Our target is a DivIVA domain-containing protein from Luteipulveratus sp. YIM 133132, or possibly one domain of it. The site we will look at spans helices rich in acidic residues and neighbouring loops, with hydrophobic side chains scattered through both.

Here is the target: MSLSPEDLIKVELRMGRRGDGYDEVSVDDRLDAVVTAMRASQPYQHLLDPAGLAPAGRWRRGYDRAQVDALLGRLRDEAVHPS

And here is the starting design, a 94-residue minibinder that could not be placed reliably on it: PGLSEEEIERLFGPELRRQSAARLAAFRASAEAGDPAARKKFISEVVSDFVRDYVVPVLERRKAAAGEEEEVGPSYVFIRYVLRALLQRRLDAQ

A model of the two together, with the target as the first chain:
Amino acid sequence: MSLSPEDLIKVELRMGRRGDGYDEVSVDDRLDAVVTAMRASQPYQHLLDPAGLAPAGRWRRGYDRAQVDALLGRLRDEAVHPS
Amino acid sequence: PGLSEEEIERLFGPELRRQSAARLAAFRASAEAGDPAARKKFISEVVSDFVRDYVVPVLERRKAAAGEEEEVGPSYVFIRYVLRALLQRRLDAQ
Repeated sequence: MSLSPEDLIKVELRMGRRGDGYDEVSVDDRLDAVVTAMRASQPYQHLLDPAGLAPAGRWRRGYDRAQVDALLGRLRDEAVHPS
Repeated sequence: PGLSEEEIERLFGPELRRQSAARLAAFRASAEAGDPAARKKFISEVVSDFVRDYVVPVLERRKAAAGEEEEVGPSYVFIRYVLRALLQRRLDAQ
């Protein structure tokens, strides 16, 4: 089943280990951009590369890196093979 | 397992209102208050600071009290989405 905009705003992401997560604002802005593009029926594949996401600071937990990477990977797979 | 929109508002809304009041007043008085991009950035930054400084510690304490399970819990993305909507509505009401 394809992820909808509503699925993305409700996706479950844990806070990562200190020094091992992505910055929350960075991820949140990215997901918001994807949701906005989906709702506008605009291309969003260019938003799905984790390389531009900022790391959380070493004293802070950000979103879990593996879960963010997996989510973006799933979105990339669905963007290539829509159903 | 997950917190509903109503629960998020009840648990965190009053404190968000309290912690953001001075920043919101300053932003309203600024030249940037009419700029949609600046408004979005302001809301995102205030909520991100609040989640980092208040929400995460609160939820981590609740998790510890409940026996330290690494189960699927409330989405921090959803929590941020709800709190951004609350702050947006307050900003729009002015």

Every verdict on binding comes from a prediction, and the structures too were computed rather than measured. Each variant was made from, and compared with, the best design so far, which I'll call the reference.

## Variant 1: Ser75

We began in a binder loop, where Ser75→Tyr gave a better predicted binder. The tyrosine lay against the target's Glu12 and hydrogen-bonded to it, perhaps offering a foothold to a design that had lacked one. This became the reference.

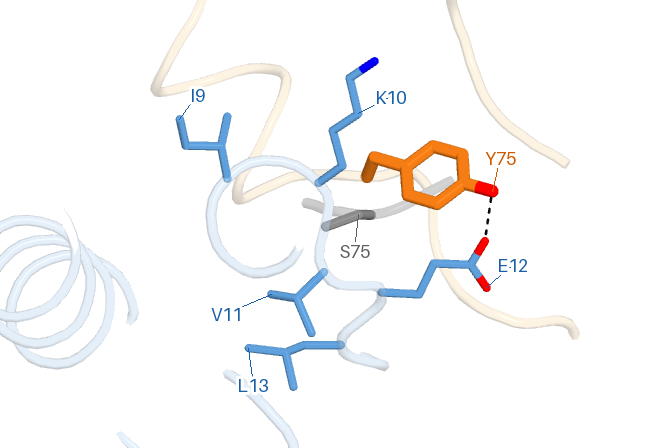
Ser75→Tyr is shown beside target residues Ile9 to Leu13, with the old side chain gray, the new one orange and the target's residues blue. Only one of the repeated predictions is pictured each time, with dashes for its possible hydrogen bonds; the description keeps to bonds found in a majority of the models.

## Variant 2: Tyr81

Tyr81→Arg, in the binder's third helix, made a poorer predicted binder. The tyrosine had rested on the target's Ile9, and with arginine no dependable pose remained. That hydrophobic contact may have been helping to hold a fragile interface together.

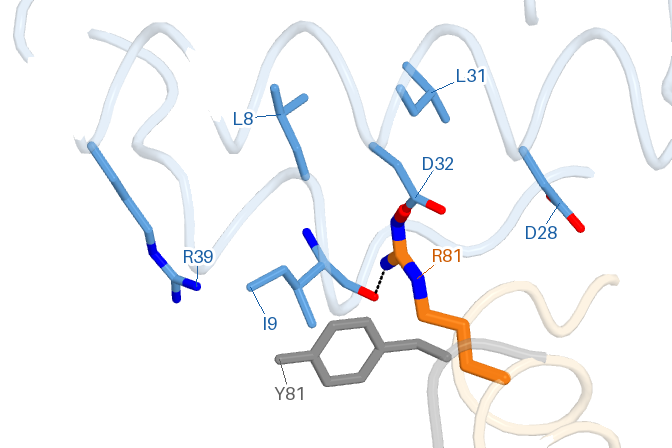
Tyr81→Arg is shown with target residues including Ile9, Asp32 and Arg39.

## Variant 3: Val77

With Val77→Tyr, in the same helix, the design was a far better predicted binder. Valine had touched the target's Val11, Leu13 and Tyr63. Tyrosine kept the Tyr63 contact, reached Ile9, Asp28 and Leu31, and hydrogen-bonded to both the backbone and side chain of Asp32.

This spot apparently suited a large ring with a polar tip. The binder's loop also gained contacts, including a backbone hydrogen bond from Pro74 to the target's Leu13. The change was carried forward.

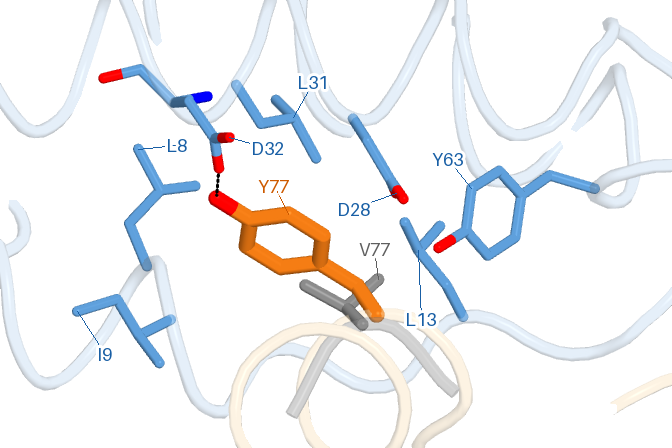
Val77→Tyr is shown among target residues including Ile9, Asp28, Leu31, Asp32 and Tyr63.

## Variant 4: Pro74

Pro74→Tyr, in the loop, left predicted binding about the same. Both residues touched the target's Arg14 and made the backbone bond to Leu13. The ring's extra contact with target Glu12 brought no evident benefit, so proline stayed.

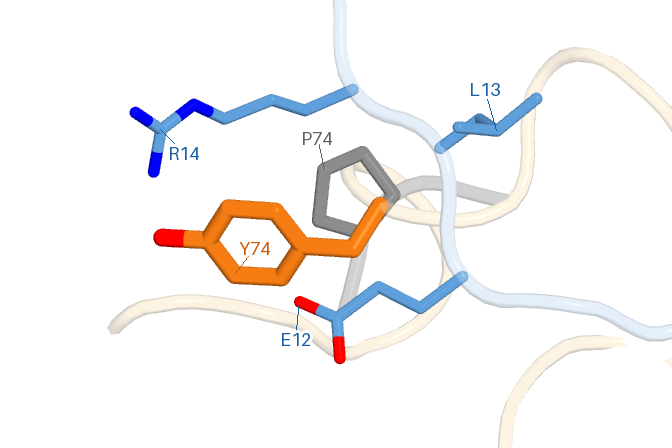
Pro74→Tyr is shown with target Glu12, Leu13 and Arg14.

## Variant 5: Glu60, Tyr76 and Arg80

Glu60→Lys in the second helix, with Tyr76→Leu and Arg80→Leu in the third, produced a far poorer predicted binder. Glu60 and Arg80 had formed salt bridges with the target's Arg61 and Asp28, respectively, while Tyr76 had engaged target residues Leu13 to Met15. Now the binder sat differently, its new leucines against the target's Ala33, Thr36, Ala37 and Gln42. We cannot assign the loss to any one change.

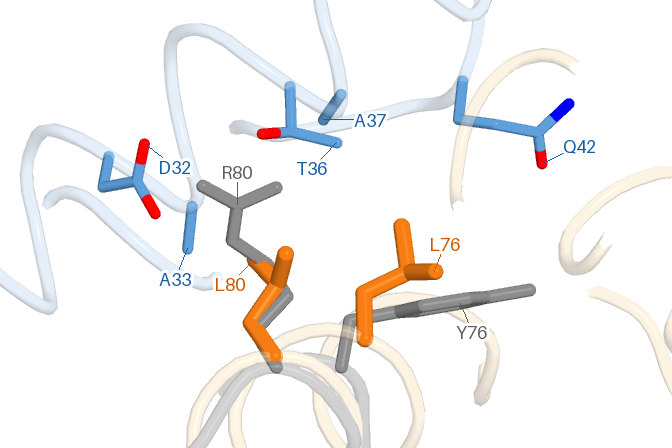
Tyr76→Leu and Arg80→Leu are shown near target Ala33, Thr36, Ala37 and Gln42, with the old binder laid onto the new pose.

## Variant 6: Tyr81

Tyr81→Arg came up again, now alongside Tyr77, and gave a comparable predicted binder that was not retained. Arginine kept the contact with the target's Ile9 and added a salt bridge to Asp32, while contacts elsewhere came and went. Presumably Tyr77 anchored the pose well enough to tolerate a previously harmful change.

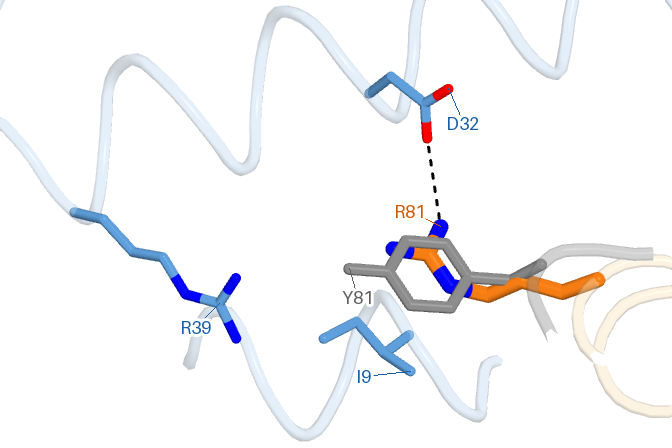
Tyr81→Arg is shown with target Ile9, Asp32 and Arg39.

## Variant 7: Ser48

In the second helix, Ser48→Met yielded a much poorer predicted binder. Serine had only grazed the target's Val25, and methionine settled against it. But the binder lost its salt bridges to target Asp29 and Arg61, and its Tyr76 lost a backbone bond to target Leu13. The added bulk may have nudged the interface out of register.

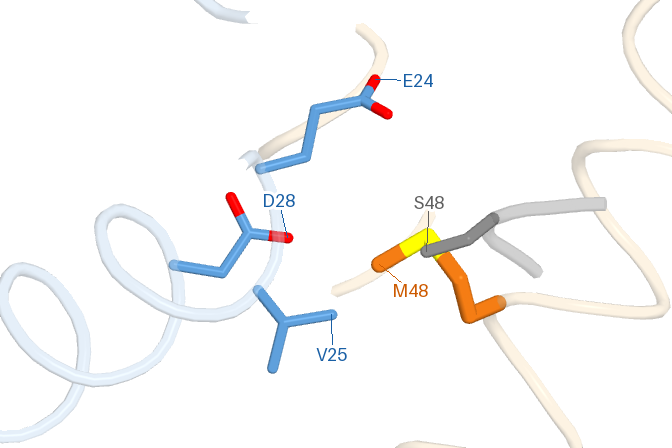
Ser48→Met is shown with target Glu24, Val25 and Asp28.

## Variant 8: Tyr81

The variant carrying Tyr81→Val was a poorer predicted binder. Valine still touched the target's Ile9, but the binder's Pro74 let go of target Leu13 and Arg14. A short, branched side chain may have supported this helix less well than tyrosine or arginine.

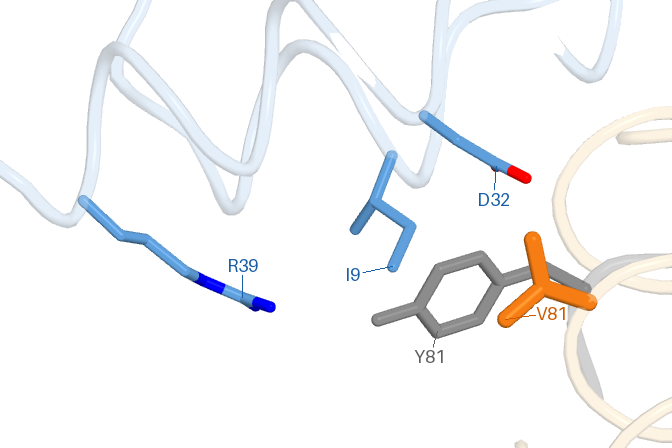
Tyr81→Val is shown with target Ile9, Asp32 and Arg39.

## Variant 9: Ser44, Tyr75 and Arg90

Together, Ser44→Asn in the second helix, Tyr75→Ser in the loop and Arg90→Gln in the third helix made a better predicted binder. Position 44 still touched the target's Val25, and position 90 had no lasting contact before or after. Tyr75 had lain along target residues Lys10 to Glu12, whereas the restored serine touched Lys10 and hydrogen-bonded to the Val11 backbone.

Elsewhere, the binder's Asp49 gained a salt bridge to target Arg60, and its Gly73 a hydrogen bond to target Glu12. With Tyr77 present, the loop may no longer have needed a ring at 75, though no change was isolated. All three entered the reference.

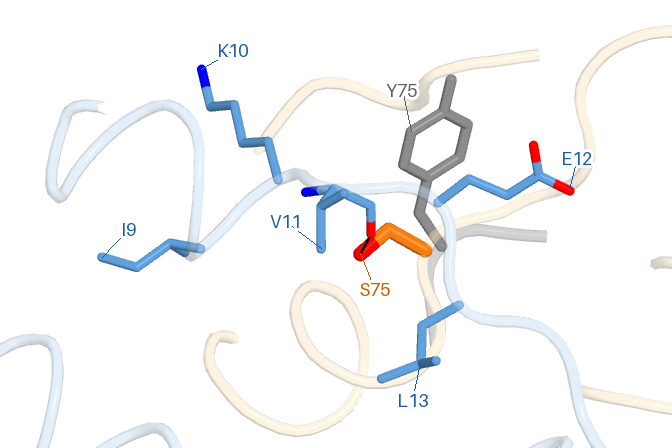
Tyr75→Ser is shown beside target residues Ile9 to Leu13.

## Variant 10: Asn44, Arg80 and Tyr81

After Asn44→Asp, Arg80→His and Tyr81→Trp, predicted binding was essentially unchanged, and the reference stood. Aspartate still touched the target's Val25, though near the like charge of Asp29. Histidine replaced the salt bridge to target Asp28 with a hydrogen bond, and tryptophan stayed on target Ile9. Keeping similar partners may explain the tolerance.

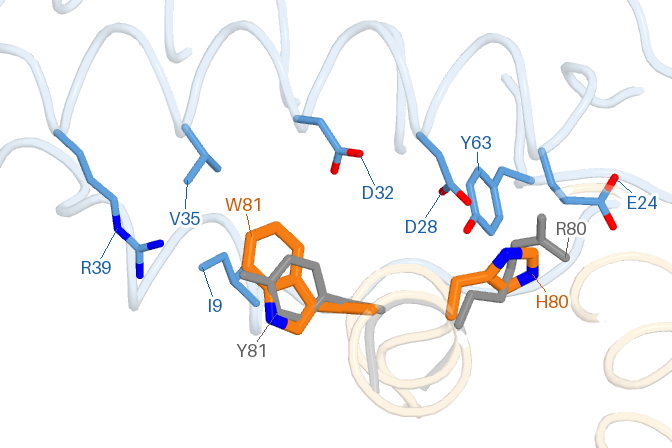
Arg80→His and Tyr81→Trp are shown with target residues including Ile9, Glu24, Asp28 and Tyr63.

## Variant 11: Pro74

Pro74→Arg gave neither a better nor a poorer predicted binder, and was set aside. The bond to the target's Leu13 survived, as it had with tyrosine, suggesting that this loop position worked mainly through its backbone.

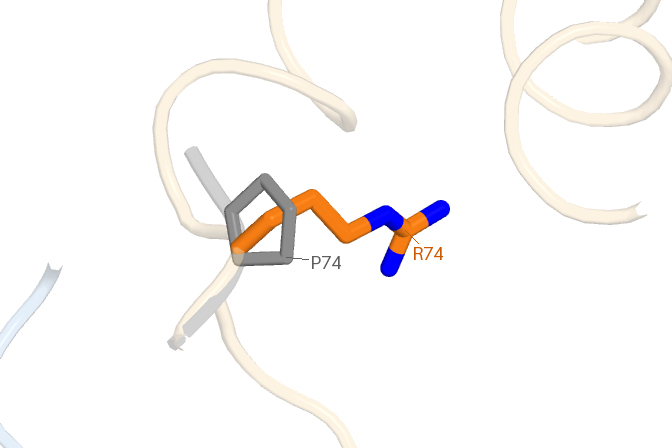
Pro74→Arg is shown with no target residue near enough to draw.

## Variant 12: Ser75

Next door, Ser75→Asp made a far poorer predicted binder. Serine's contact with the target's Lys10 and its bond to the Val11 backbone disappeared, and aspartate merely brushed Val11 and Leu13. Unlike serine or tyrosine, aspartate is charged and costly to strip of water, which may have kept it from settling here.

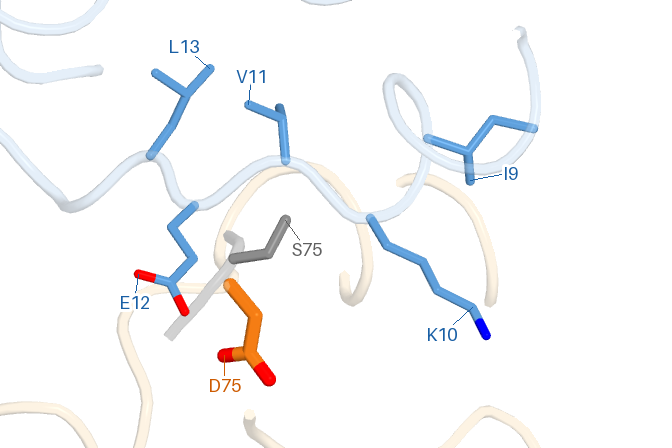
Ser75→Asp is shown beside target residues Ile9 to Leu13.

## Variant 13: Tyr76

At the start of the third helix, Tyr76→His resulted in a much poorer predicted binder. Histidine kept the backbone bond to the target's Leu13 and the contact with Met15, but no longer reached Arg14 or Tyr63. The larger ring was probably needed to span these target loop residues.

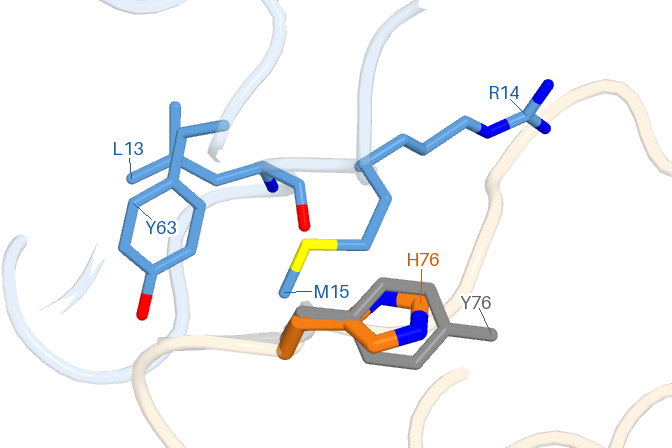
Tyr76→His is shown with target Leu13, Arg14, Met15 and Tyr63.

## Variant 14: Lys40

With Lys40→Asn, in the second helix, we had a poorer predicted binder. Lysine had formed a salt bridge with the target's Asp29, while the shorter, neutral asparagine found no consistent partner. Reach and positive charge both likely mattered against this acidic helix.

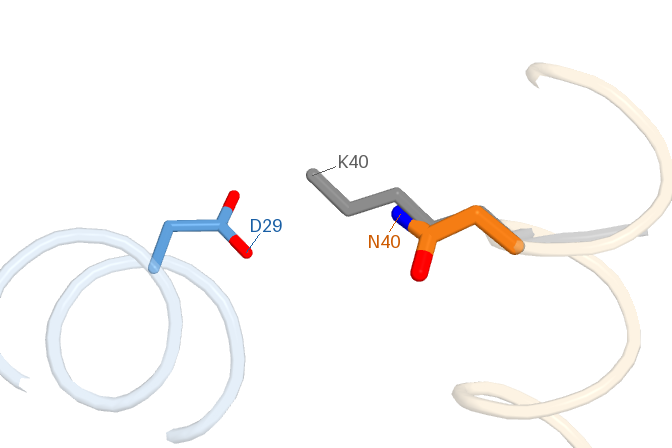
Lys40→Asn is shown with target Asp29.

## Variant 15: Tyr77, Arg80 and Tyr81

Combining Tyr77→Trp, Arg80→Glu and Tyr81→Leu gave a far poorer predicted binder. These third-helix positions had held the target's Ile9, Asp28, Asp32 and Tyr63, and now the binder could not be reliably placed. Tryptophan lacks tyrosine's hydroxyl, and glutamate would face the target's acidic Glu24 and Asp28. Either could have hurt, but the three effects cannot be separated.

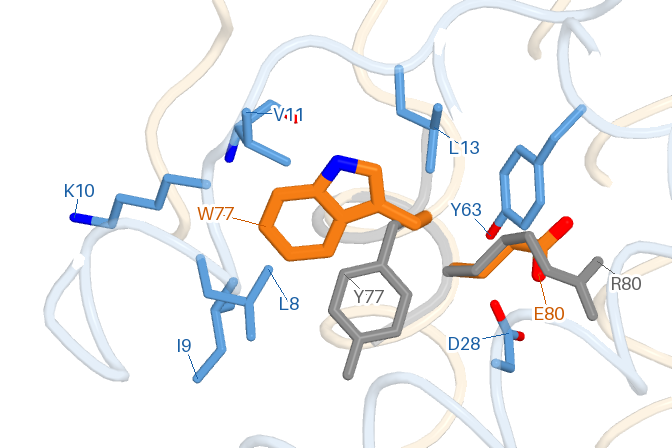
Tyr77→Trp and Arg80→Glu are shown near target Ile9, Asp28 and Tyr63, with the variant laid onto the reference's pose.

## Variant 16: Glu60, Pro74 and Tyr81

Glu60→Asp, Pro74→Glu and Tyr81→Phe produced a roughly equivalent predicted binder, and none was kept. The shorter acid at 60 lost the salt bridge to the target's Arg61, which seemed dispensable in this combination. Glu74 preserved the backbone bond to target Leu13, and phenylalanine took tyrosine's place on target Ile9.

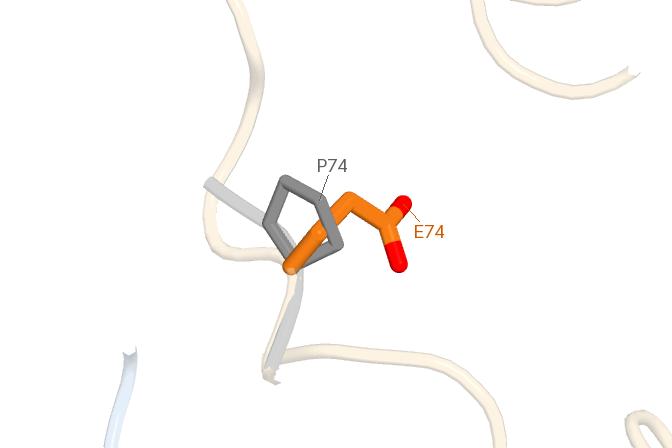
Pro74→Glu is shown with no target residue close enough to appear.

## The design and its lessons

The best design overall was variant 9, a far better predicted binder than the start. It carried Ser44→Asn, Val77→Tyr and Arg90→Gln, with position 75 back at serine.

Here is its sequence: PGLSEEEIERLFGPELRRQSAARLAAFRASAEAGDPAARKKFINEVVSDFVRDYVVPVLERRKAAAGEEEEVGPSYYFIRYVLRALLQRQLDAQ

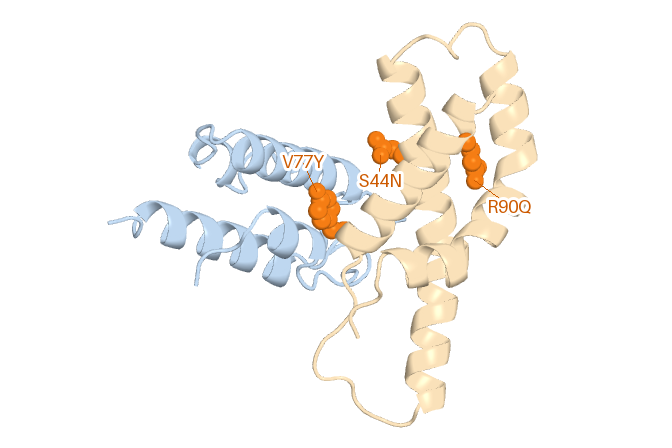
The final complex is shown with the target pale blue, the binder pale orange and the side chains that differ from the start as orange spheres.

So what did this target want from a binder? Above all, the predictions favored two adjacent tyrosines. Tyr76 spanned the target's Arg14, Met15 and Tyr63, while Tyr77 lay against its Ile9 and Leu31 and hydrogen-bonded to its Asp32. Around them, the favored design set Lys40, Arg80 and Arg84 against the target's acidic helix, although only Lys40 was tested alone. In the binder's loop, serine suited position 75 once Tyr77 was present, and position 74 accepted varied side chains. Position 81 did best with a large residue over the target's Ile9.

The predictions argued against methionine's bulk at binder position 48, aspartate at 75, a smaller ring at 76, valine at 81 and loss of the lysine at 40. Less certainly, because it came with other changes, they also argued against an acid at 80.